# Edits to a minibinder against a cyanobacterial JAB domain-containing protein

The target was a JAB domain-containing protein from Cyanobacteriota.

Target sequence: MIIPALINYQFATSTTLPPIAGKMMEYWVAGNGVFVRAARQGLSACIPVNQCSIRGLPHLTPYFHLQYPLVPASLVLKMLQKSQAVGCQEILFYLCFTDGEWHLHIPEQTATFTSVTPVEATSLFYETAMIEVHSHHSMSAQFSATDDEEESGKFRIFAVLGEIFTNSHICVRLGAYSHFWQIPANWIFELPSCLTDVMP

Starting binder sequence: NKLSLLEYERMKEIAQAILQQGAKLKLFRDSGTVIMTEEETGIRYRFEFEIDEDGNVDVEIYEIDPETGEEELVAKMTILKSDLNQ

Folding the sequences together gives this model.
């Protein structure tokens, strides 16, 4: 039971939404479904939450805009190399864009074969991270239910590396709080030839 | 019911979309309230949801006067559990 929390939805009146009015998150009802729209410094997005057909409303096309360049292949390779070096243990990386370039940070963390959790949740890199990457080492590059739970409540990009000792794969998604939208990895990363996007 | 047939069907589709999202976010158990605002007019609608023992949802929709805040019941409907499991 949700009392007193109220959810406010807005009706789309054109295929182009008005500017975000200072809110962190908005729900929009359109002719092709329900969408969530969110913005932060450097990232804005409108992603599908629900699909339905509603007569008389305009349709929205999902999108995102990352105002930063692609993550360089050198940083992608560094993450892959460090993931390989820790063996059959997960490892978590943060990527932050500051001073005109991407910075890779490996937070203090507790990691196992099947999980990784950062220890320090108040560091500047933790609070400002734009992209989170973690490794499933030899397992498939697939987000787990645990990943869904840990990544809910954030507005950022998430990626998982898998099969890193044989034929390395990456899966990338945009997370808008509790909503996820899988996207092509090359929208975010300069992919080295050794790393394959799970998305065809 | 004070809505035209087309308005009623539109509101039913909106209610279904809200319920499907609410189930995904675990926002409703037995009942719930959602306020929806039509962007261009500022008219607000209050949806009251009540989930019965079979998982069907009774919905009442009130229109909220933007100037006075007075509410008027404009529609009642039942949304079947089968229509929510898609």
């Amino acid at each position: 039971m949700i009392i007193p929390a109220l959810i406010n939805y807005q009706f789309a009146t054109s295929t182009t939404l008005p500017p975000i009015a200072g809110k962190m998150m908005e729900y929009w009802v359109a002719g092709n479904g329900v969408f969530v729209r969110a913005a932060r410094q450097g990232l804005s997005a409108c992603i599908p939450v629900n699909q339905c057909s509603i007569r008389g409303l305009p349709h929205l096309t999902p999108y995102f805009h990352l105002q930063y360049p692609l993550v360089p292949a050198s940083l992608v390779l560094k993450m892959l190399q460090k993931s390989q070096a820790v063996g059959c243990q997960e490892i978590l990386f943060y990527l932050c864009f500051t001073d005109g370039e991407w910075h890779l940070h490996i937070p203090e963390q507790t990691a196992t074969f099947t999980s990784v959790t950062p220890v320090e949740a108040t560091s500047l890199f933790y609070e400002t991270a734009m992209i989170e990457v973690h490794s499933h080492h030899s397992m498939s590059a697939q987000f787990s239910a645990t990943d869904d739970e840990e990544e809910s409540g954030k507005f950022r990009i998430f990626a998982v590396l898998g099969e890193i000792f044989t034929n390395s794969h990456i899966c990338v998604r945009l997370g808008a709080y509790s909503h996820f939208w899988q996207i092509p990895a090359n929208w975010i990363f300069e992919l080295p030839s050794c790393l394959t996007d799970v998305m065809p | 019911n004070k809505l035209s047939l087309l308005e009623y069907e539109r509101m039913k589709e909106i209610a279904q979309a809200i319920l499907q999202q609410g189930a995904k976010l675990k926002l409703f158990r037995d009942s719930g309230t959602v306020i929806m605002t039509e962007e261009e007019t500022g008219i607000r609608y209050r949806f009251e949801f009540e989930i019965d023992e079979d998982g069907n949802v009774d919905v009442e929709i009130y229109e909220i006067d933007p100037e006075t805040g007075e509410e008027e019941l404009v529609a009642k409907m039942t949304i079947l559990k089968s229509d929510l499991n898609q």

Every structure and binding effect described here was computed rather than measured.

## Round 1: E13A/A17V

After E13A/A17V, the modelled interface was plausibly less stable than in the starting binder, which remained the working design. On the binder's first helix, E13 had rested against target I54 and hydrogen-bonded to the backbone of target R55, while A17 had grazed target V34, N50 and C52. The variant could not be placed reliably. Either losing the hydrogen bond or crowding the surface with a branched valine could have been responsible.

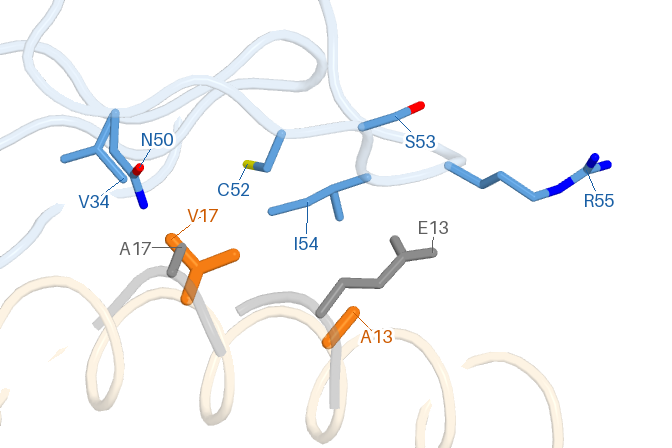
E13A/A17V, with old side chains in gray, new ones in orange, and target residues including N50, I54 and R55 in blue. These views use one predicted model apiece and draw its polar contacts as dashes; the discussion ignores those that don't recur across predictions.

## Round 2: E9W/E13Q

The pair E9W/E13Q was predicted to underperform the working design and was dropped. Both binder glutamates had sat on the first helix near target R55, E9 only brushing it. No dependable binding geometry emerged. Removing two negative charges beside an arginine may have hurt, although the bulk of tryptophan was another possible cause.

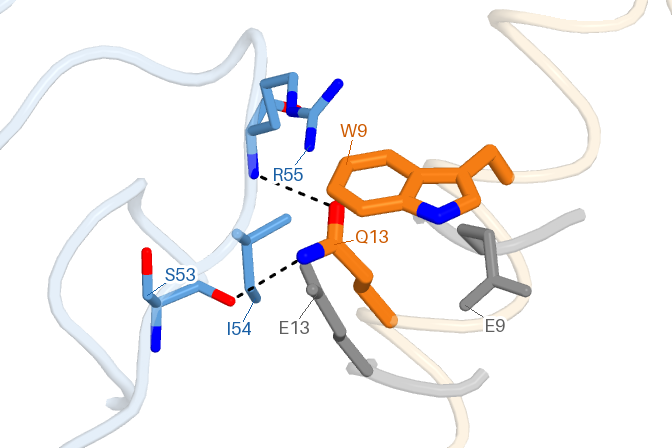
E9W/E13Q beside target S53, I54 and R55.

## Round 3: A17T/E38M/E39P

For the A17T/E38M/E39P variant, predicted binding probably deteriorated sharply, and the working design stayed unchanged. Binder E38, ending the first strand, had contacted target F11, and E39 in the following loop had lain against target P18 and W28. The new contacts were uncertain. Proline might have distorted the strand's exit, or threonine crowded position 17, but the three effects could not be separated.

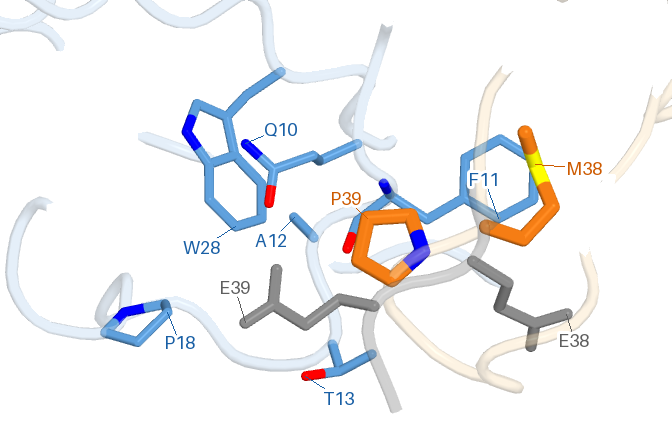
E38M/E39P overlaid on the earlier design's pose, near target F11, P18 and W28.

## Round 4: A17G

The computed interface after A17G was plausibly far less stable, so alanine stayed. Glycine removed the binder methyl group near target V34, N50 and C52, and the variant had no convincing bound arrangement. Such light contacts hardly explained so large a loss. Glycine's flexibility may also have weakened the helix.

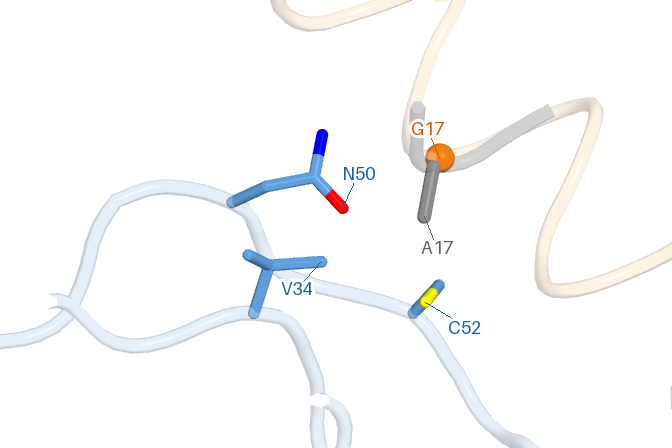
A17G overlaid on the earlier design's pose, with target V34, N50 and C52.

## Round 5: E39L/I43T

Together, E39L/I43T fell behind the working design in the predictions and were discarded. Binder E39 had touched target P18 and W28, whereas I43, on the binder's second strand, had made no lasting target contact. Without a trustworthy pose, the cause remained open. Leucine seemed chemically suited to proline and tryptophan neighbours, and threonine might have disturbed the binder's own packing.

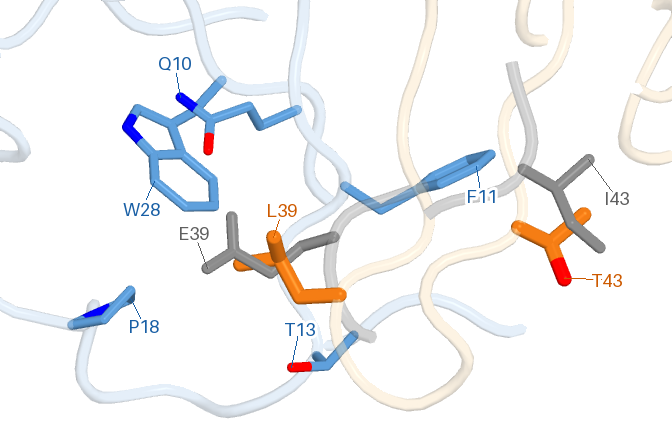
E39L/I43T, shown with target F11, T13, P18 and W28.

## Round 6: E13H

With E13H, modelled binding probably became much weaker, and the edit was rejected. Nothing reliable could be said about what replaced the glutamate's contacts with target I54 and R55. A mostly neutral ring may have lacked both the flexible reach for the backbone hydrogen bond and the charge to complement the arginine.

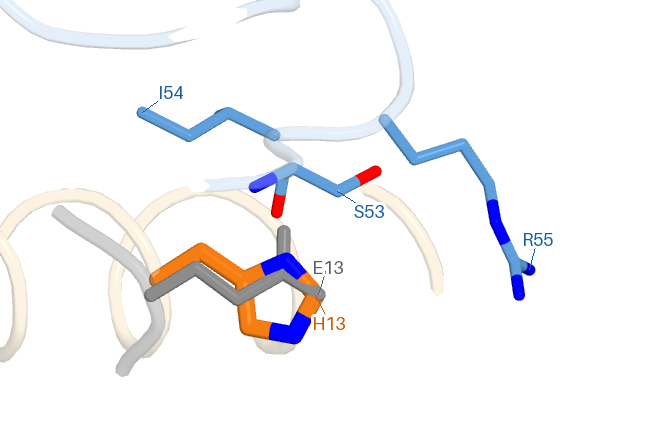
E13H next to target S53, I54 and R55.

## Round 7: E13Y

After E13Y, the predicted interface was plausibly much less stable, and glutamate was retained. Tyrosine could in principle have covered target I54, but the variant found no well-defined position. As with histidine, the result suggested that the target loop around R55 preferred a flexible acid to an aromatic ring.

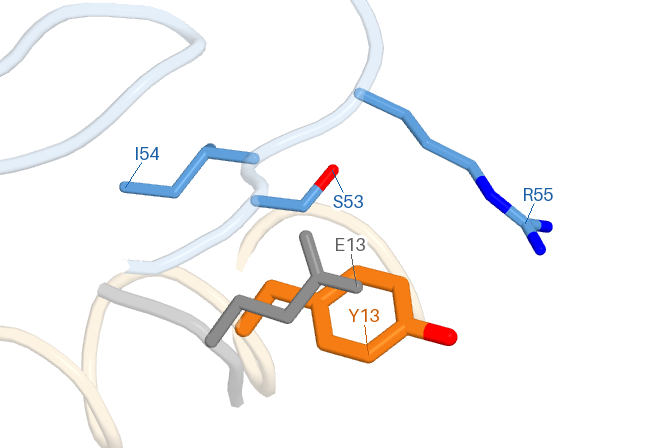
E13Y with the target loop residues S53, I54 and R55.

## Round 8: E13A/E38I/E39L

The set E13A/E38I/E39L was computed to underperform the working design by a wide margin and was not kept. It removed the binder side chain bonded to the backbone of target R55 and altered those facing target F11, P18 and W28. The resulting pose was unreliable. The loss fitted the earlier results at position 13, but could not be assigned to that edit alone.

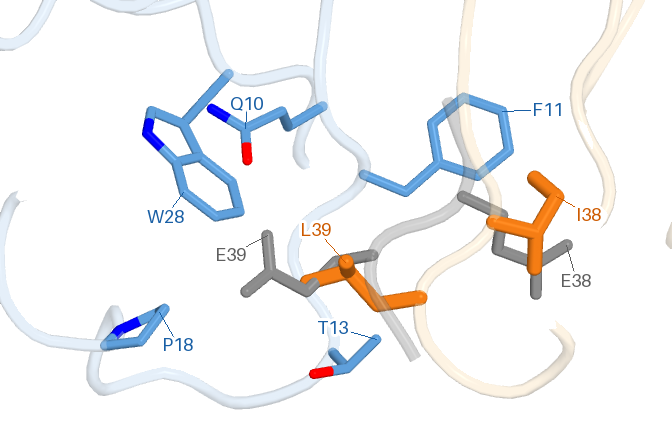
E38I/E39L overlaid on the earlier design's pose, beside target F11, P18 and W28.

## Round 9: L27F

For the L27F variant, predicted binding probably improved, and it became the working design. In the binder loop after the first helix, leucine had contacted target I2 and I7; phenylalanine kept only I7. Nearby, binder T33 gained backbone hydrogen bonds with target A5 and I7, and binder I35 met target L6, although binder Q20 lost its hydrogen bond to target N50. The ring may have helped indirectly, by settling the loop so that the pairing between binder and target strands could lengthen.

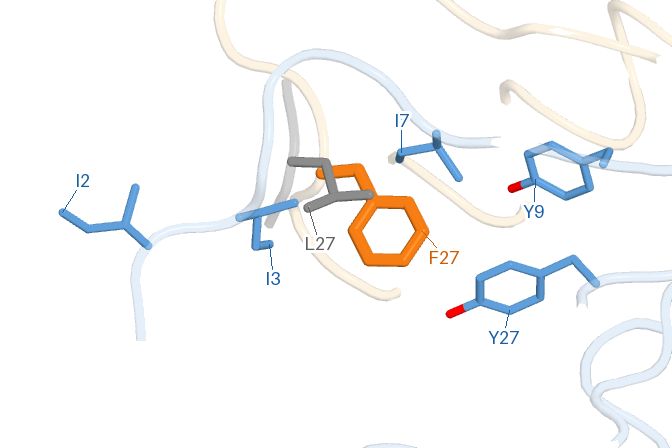
L27F among target I2, I3, I7 and Y9.

## Round 10: Q21H/E39L

The modelled interface after Q21H/E39L was plausibly far less stable, and the pair was set aside. In the working design, Q21 on the first helix had touched and hydrogen-bonded to target Y9. Binder E39 had paired with the backbone of target F11, hydrogen-bonded to target T13 and leaned on target P18 and W28. Leucine could not supply a side-chain hydrogen bond, but with no secure placement for the variant, neither edit could be singled out.

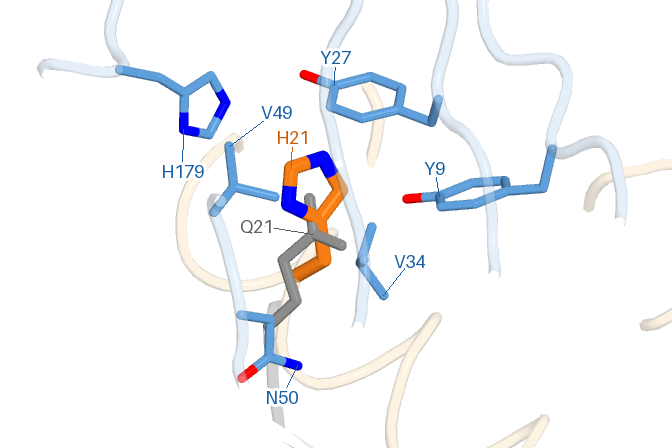
Q21H near target Y9, Y27, V49 and H179.

## Round 11: Q21H/V34A

The combination Q21H/V34A was predicted to outperform the working design, and both edits were carried forward. Binder H21 kept the hydrogen bond and packing with target Y9 and also reached target Y27, V49 and H179. On the binder's first strand, A34 touched target Y9 as valine had, while binder F27 gained contact with target A5. Because both edited positions met the same tyrosine, the smaller alanine may have made room for the histidine, though neither edit was tested alone.

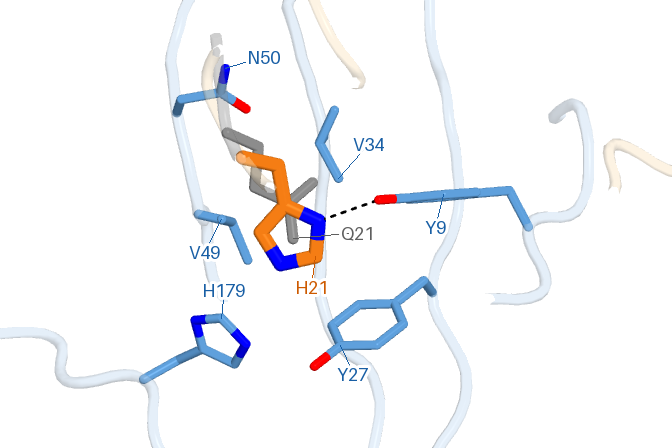
Q21H with target Y9, Y27, V49, N50 and H179.

## Round 12: H21Y

With H21Y, computed binding probably deteriorated greatly, so histidine stayed. Binder H21 had fitted among target Y9, Y27, V49 and H179, whereas the tyrosine variant could not be positioned with confidence. The longer side chain was perhaps too large for that space, or unable to preserve the hydrogen bond to target Y9.

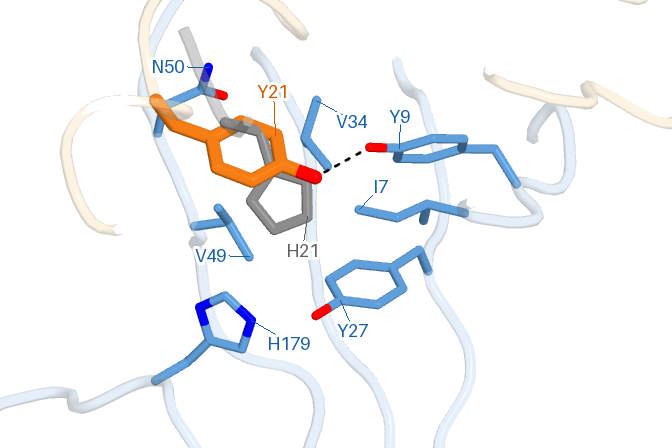
H21Y amid target Y9, Y27, V49 and H179.

## Round 13: K26G/F27L/E39L

After K26G/F27L/E39L, the predicted interface was plausibly more stable, and all three loop edits entered the working design. Binder position 26 had no persistent target contact before or after. The restored L27 kept phenylalanine's contacts with target A5 and I7, but not L6. Binder L39 gave up a hydrogen bond to target T13, kept target W28, and added packing with target A12 and P18 and a backbone bond with target F11. Its neighbour E40 gained contact with target A12 and hydrogen bonds to the backbone of target T13 and S14.

Leucine may have suited the nonpolar patch, and glycine may have eased the turn after the helix. However, E39L had also appeared in three losing variants, so any benefit from it apparently depended on context.

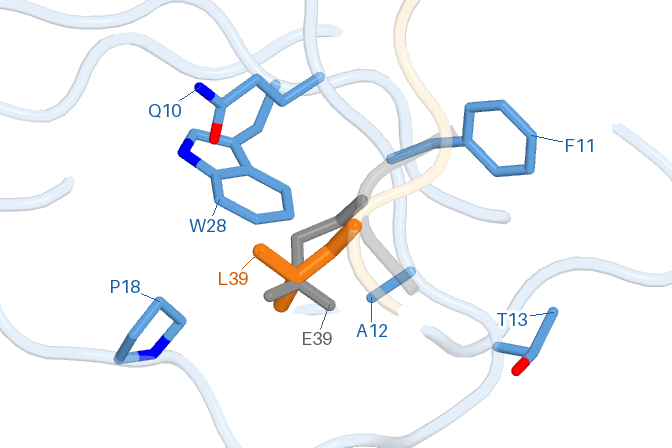
E39L beside target F11, A12, P18 and W28.

## Round 14: A34L

A34L fell far short of the working design in the predictions and was rejected. Leucine kept alanine's contact with target Y9 and added target I7. Binder M11 and I14 also gained contact with target F11, and binder M36 with target Q10. Against this, binder K24 lost its hydrogen bond to the backbone of target V49, and binder F28 left target A5 and I7. The extra bulk seemed to have shifted the binder into a poorer fit despite the new contacts.

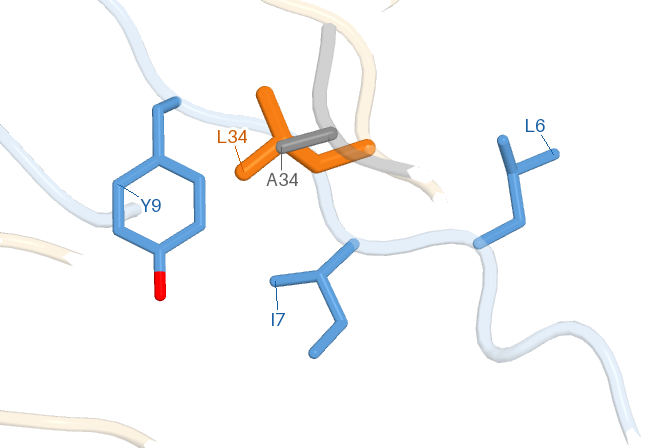
A34L against target L6, I7 and Y9.

## Round 15: E9W/R29L/A34L

For the E9W/R29L/A34L variant, expected binding probably worsened greatly, and the working design stood. Binder E9 had lain against target R55 and binder A34 against target Y9, while the binder's loop residue R29 had no consistent target partner. No credible pose was obtained. A34L had been very costly alone and might have sufficed here, leaving the other two effects unknown.

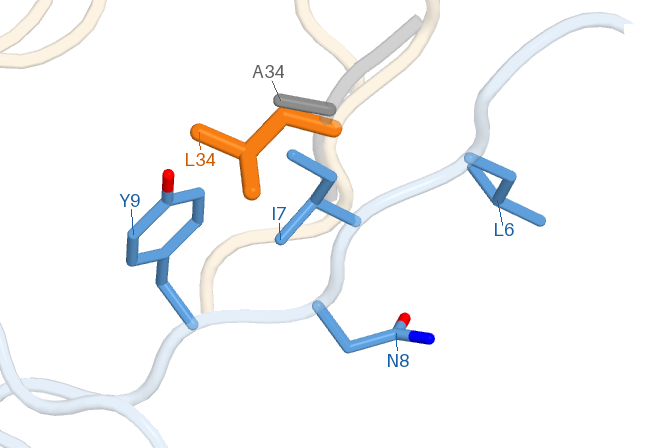
A34L overlaid on the earlier design's pose, with target L6, I7, N8 and Y9.

## The final design

The best design came from round 13 and carried Q21H/K26G/V34A/E39L relative to the start. It was predicted to bind far better than the starting binder, with a confidently modelled interface.

Final binder sequence: NKLSLLEYERMKEIAQAILQHGAKLGLFRDSGTAIMTELETGIRYRFEFEIDEDGNVDVEIYEIDPETGEEELVAKMTILKSDLNQ

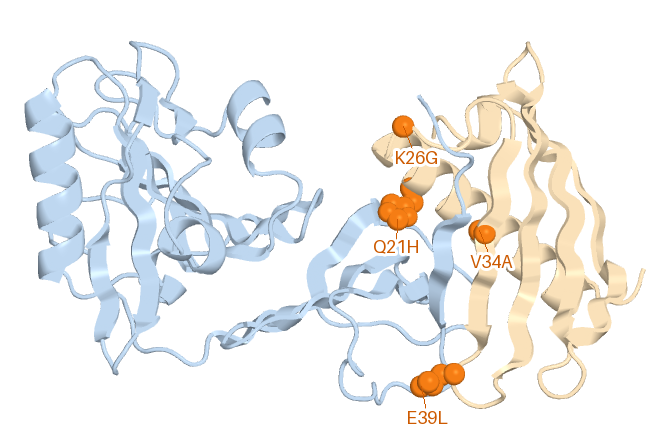
The whole final complex, with the target in pale blue, the binder in pale orange and side chains that differ from the start as orange spheres.

## What the predictions favored

The predictions favored a binder whose backbone, at T33, I35, T37 and L39, paired with target A5, I7, Y9 and F11. Nonpolar side chains flanked this pairing: binder L27 and F28 on target A5 and I7, M36 on target Y9, F11 and V29, and L39 on target P18 and W28. Position 27 accepted leucine or phenylalanine, while L39 was favored only alongside K26G/F27L.

Around target Y9, the preferred combination was a compact hydrogen-bonding ring at binder position 21 and a small alanine at 34. Along the helix, the models favored glutamate at 13, which formed a salt bridge with target R55 in the final complex, and alanine at 17.

Single edits argued against histidine or tyrosine at 13, glycine at 17, tyrosine at 21 and leucine at 34. Tryptophan at 9, branched residues at 17, nonpolar replacements at 38 and proline at 39 appeared only in losing combinations, so the case for avoiding them was less certain.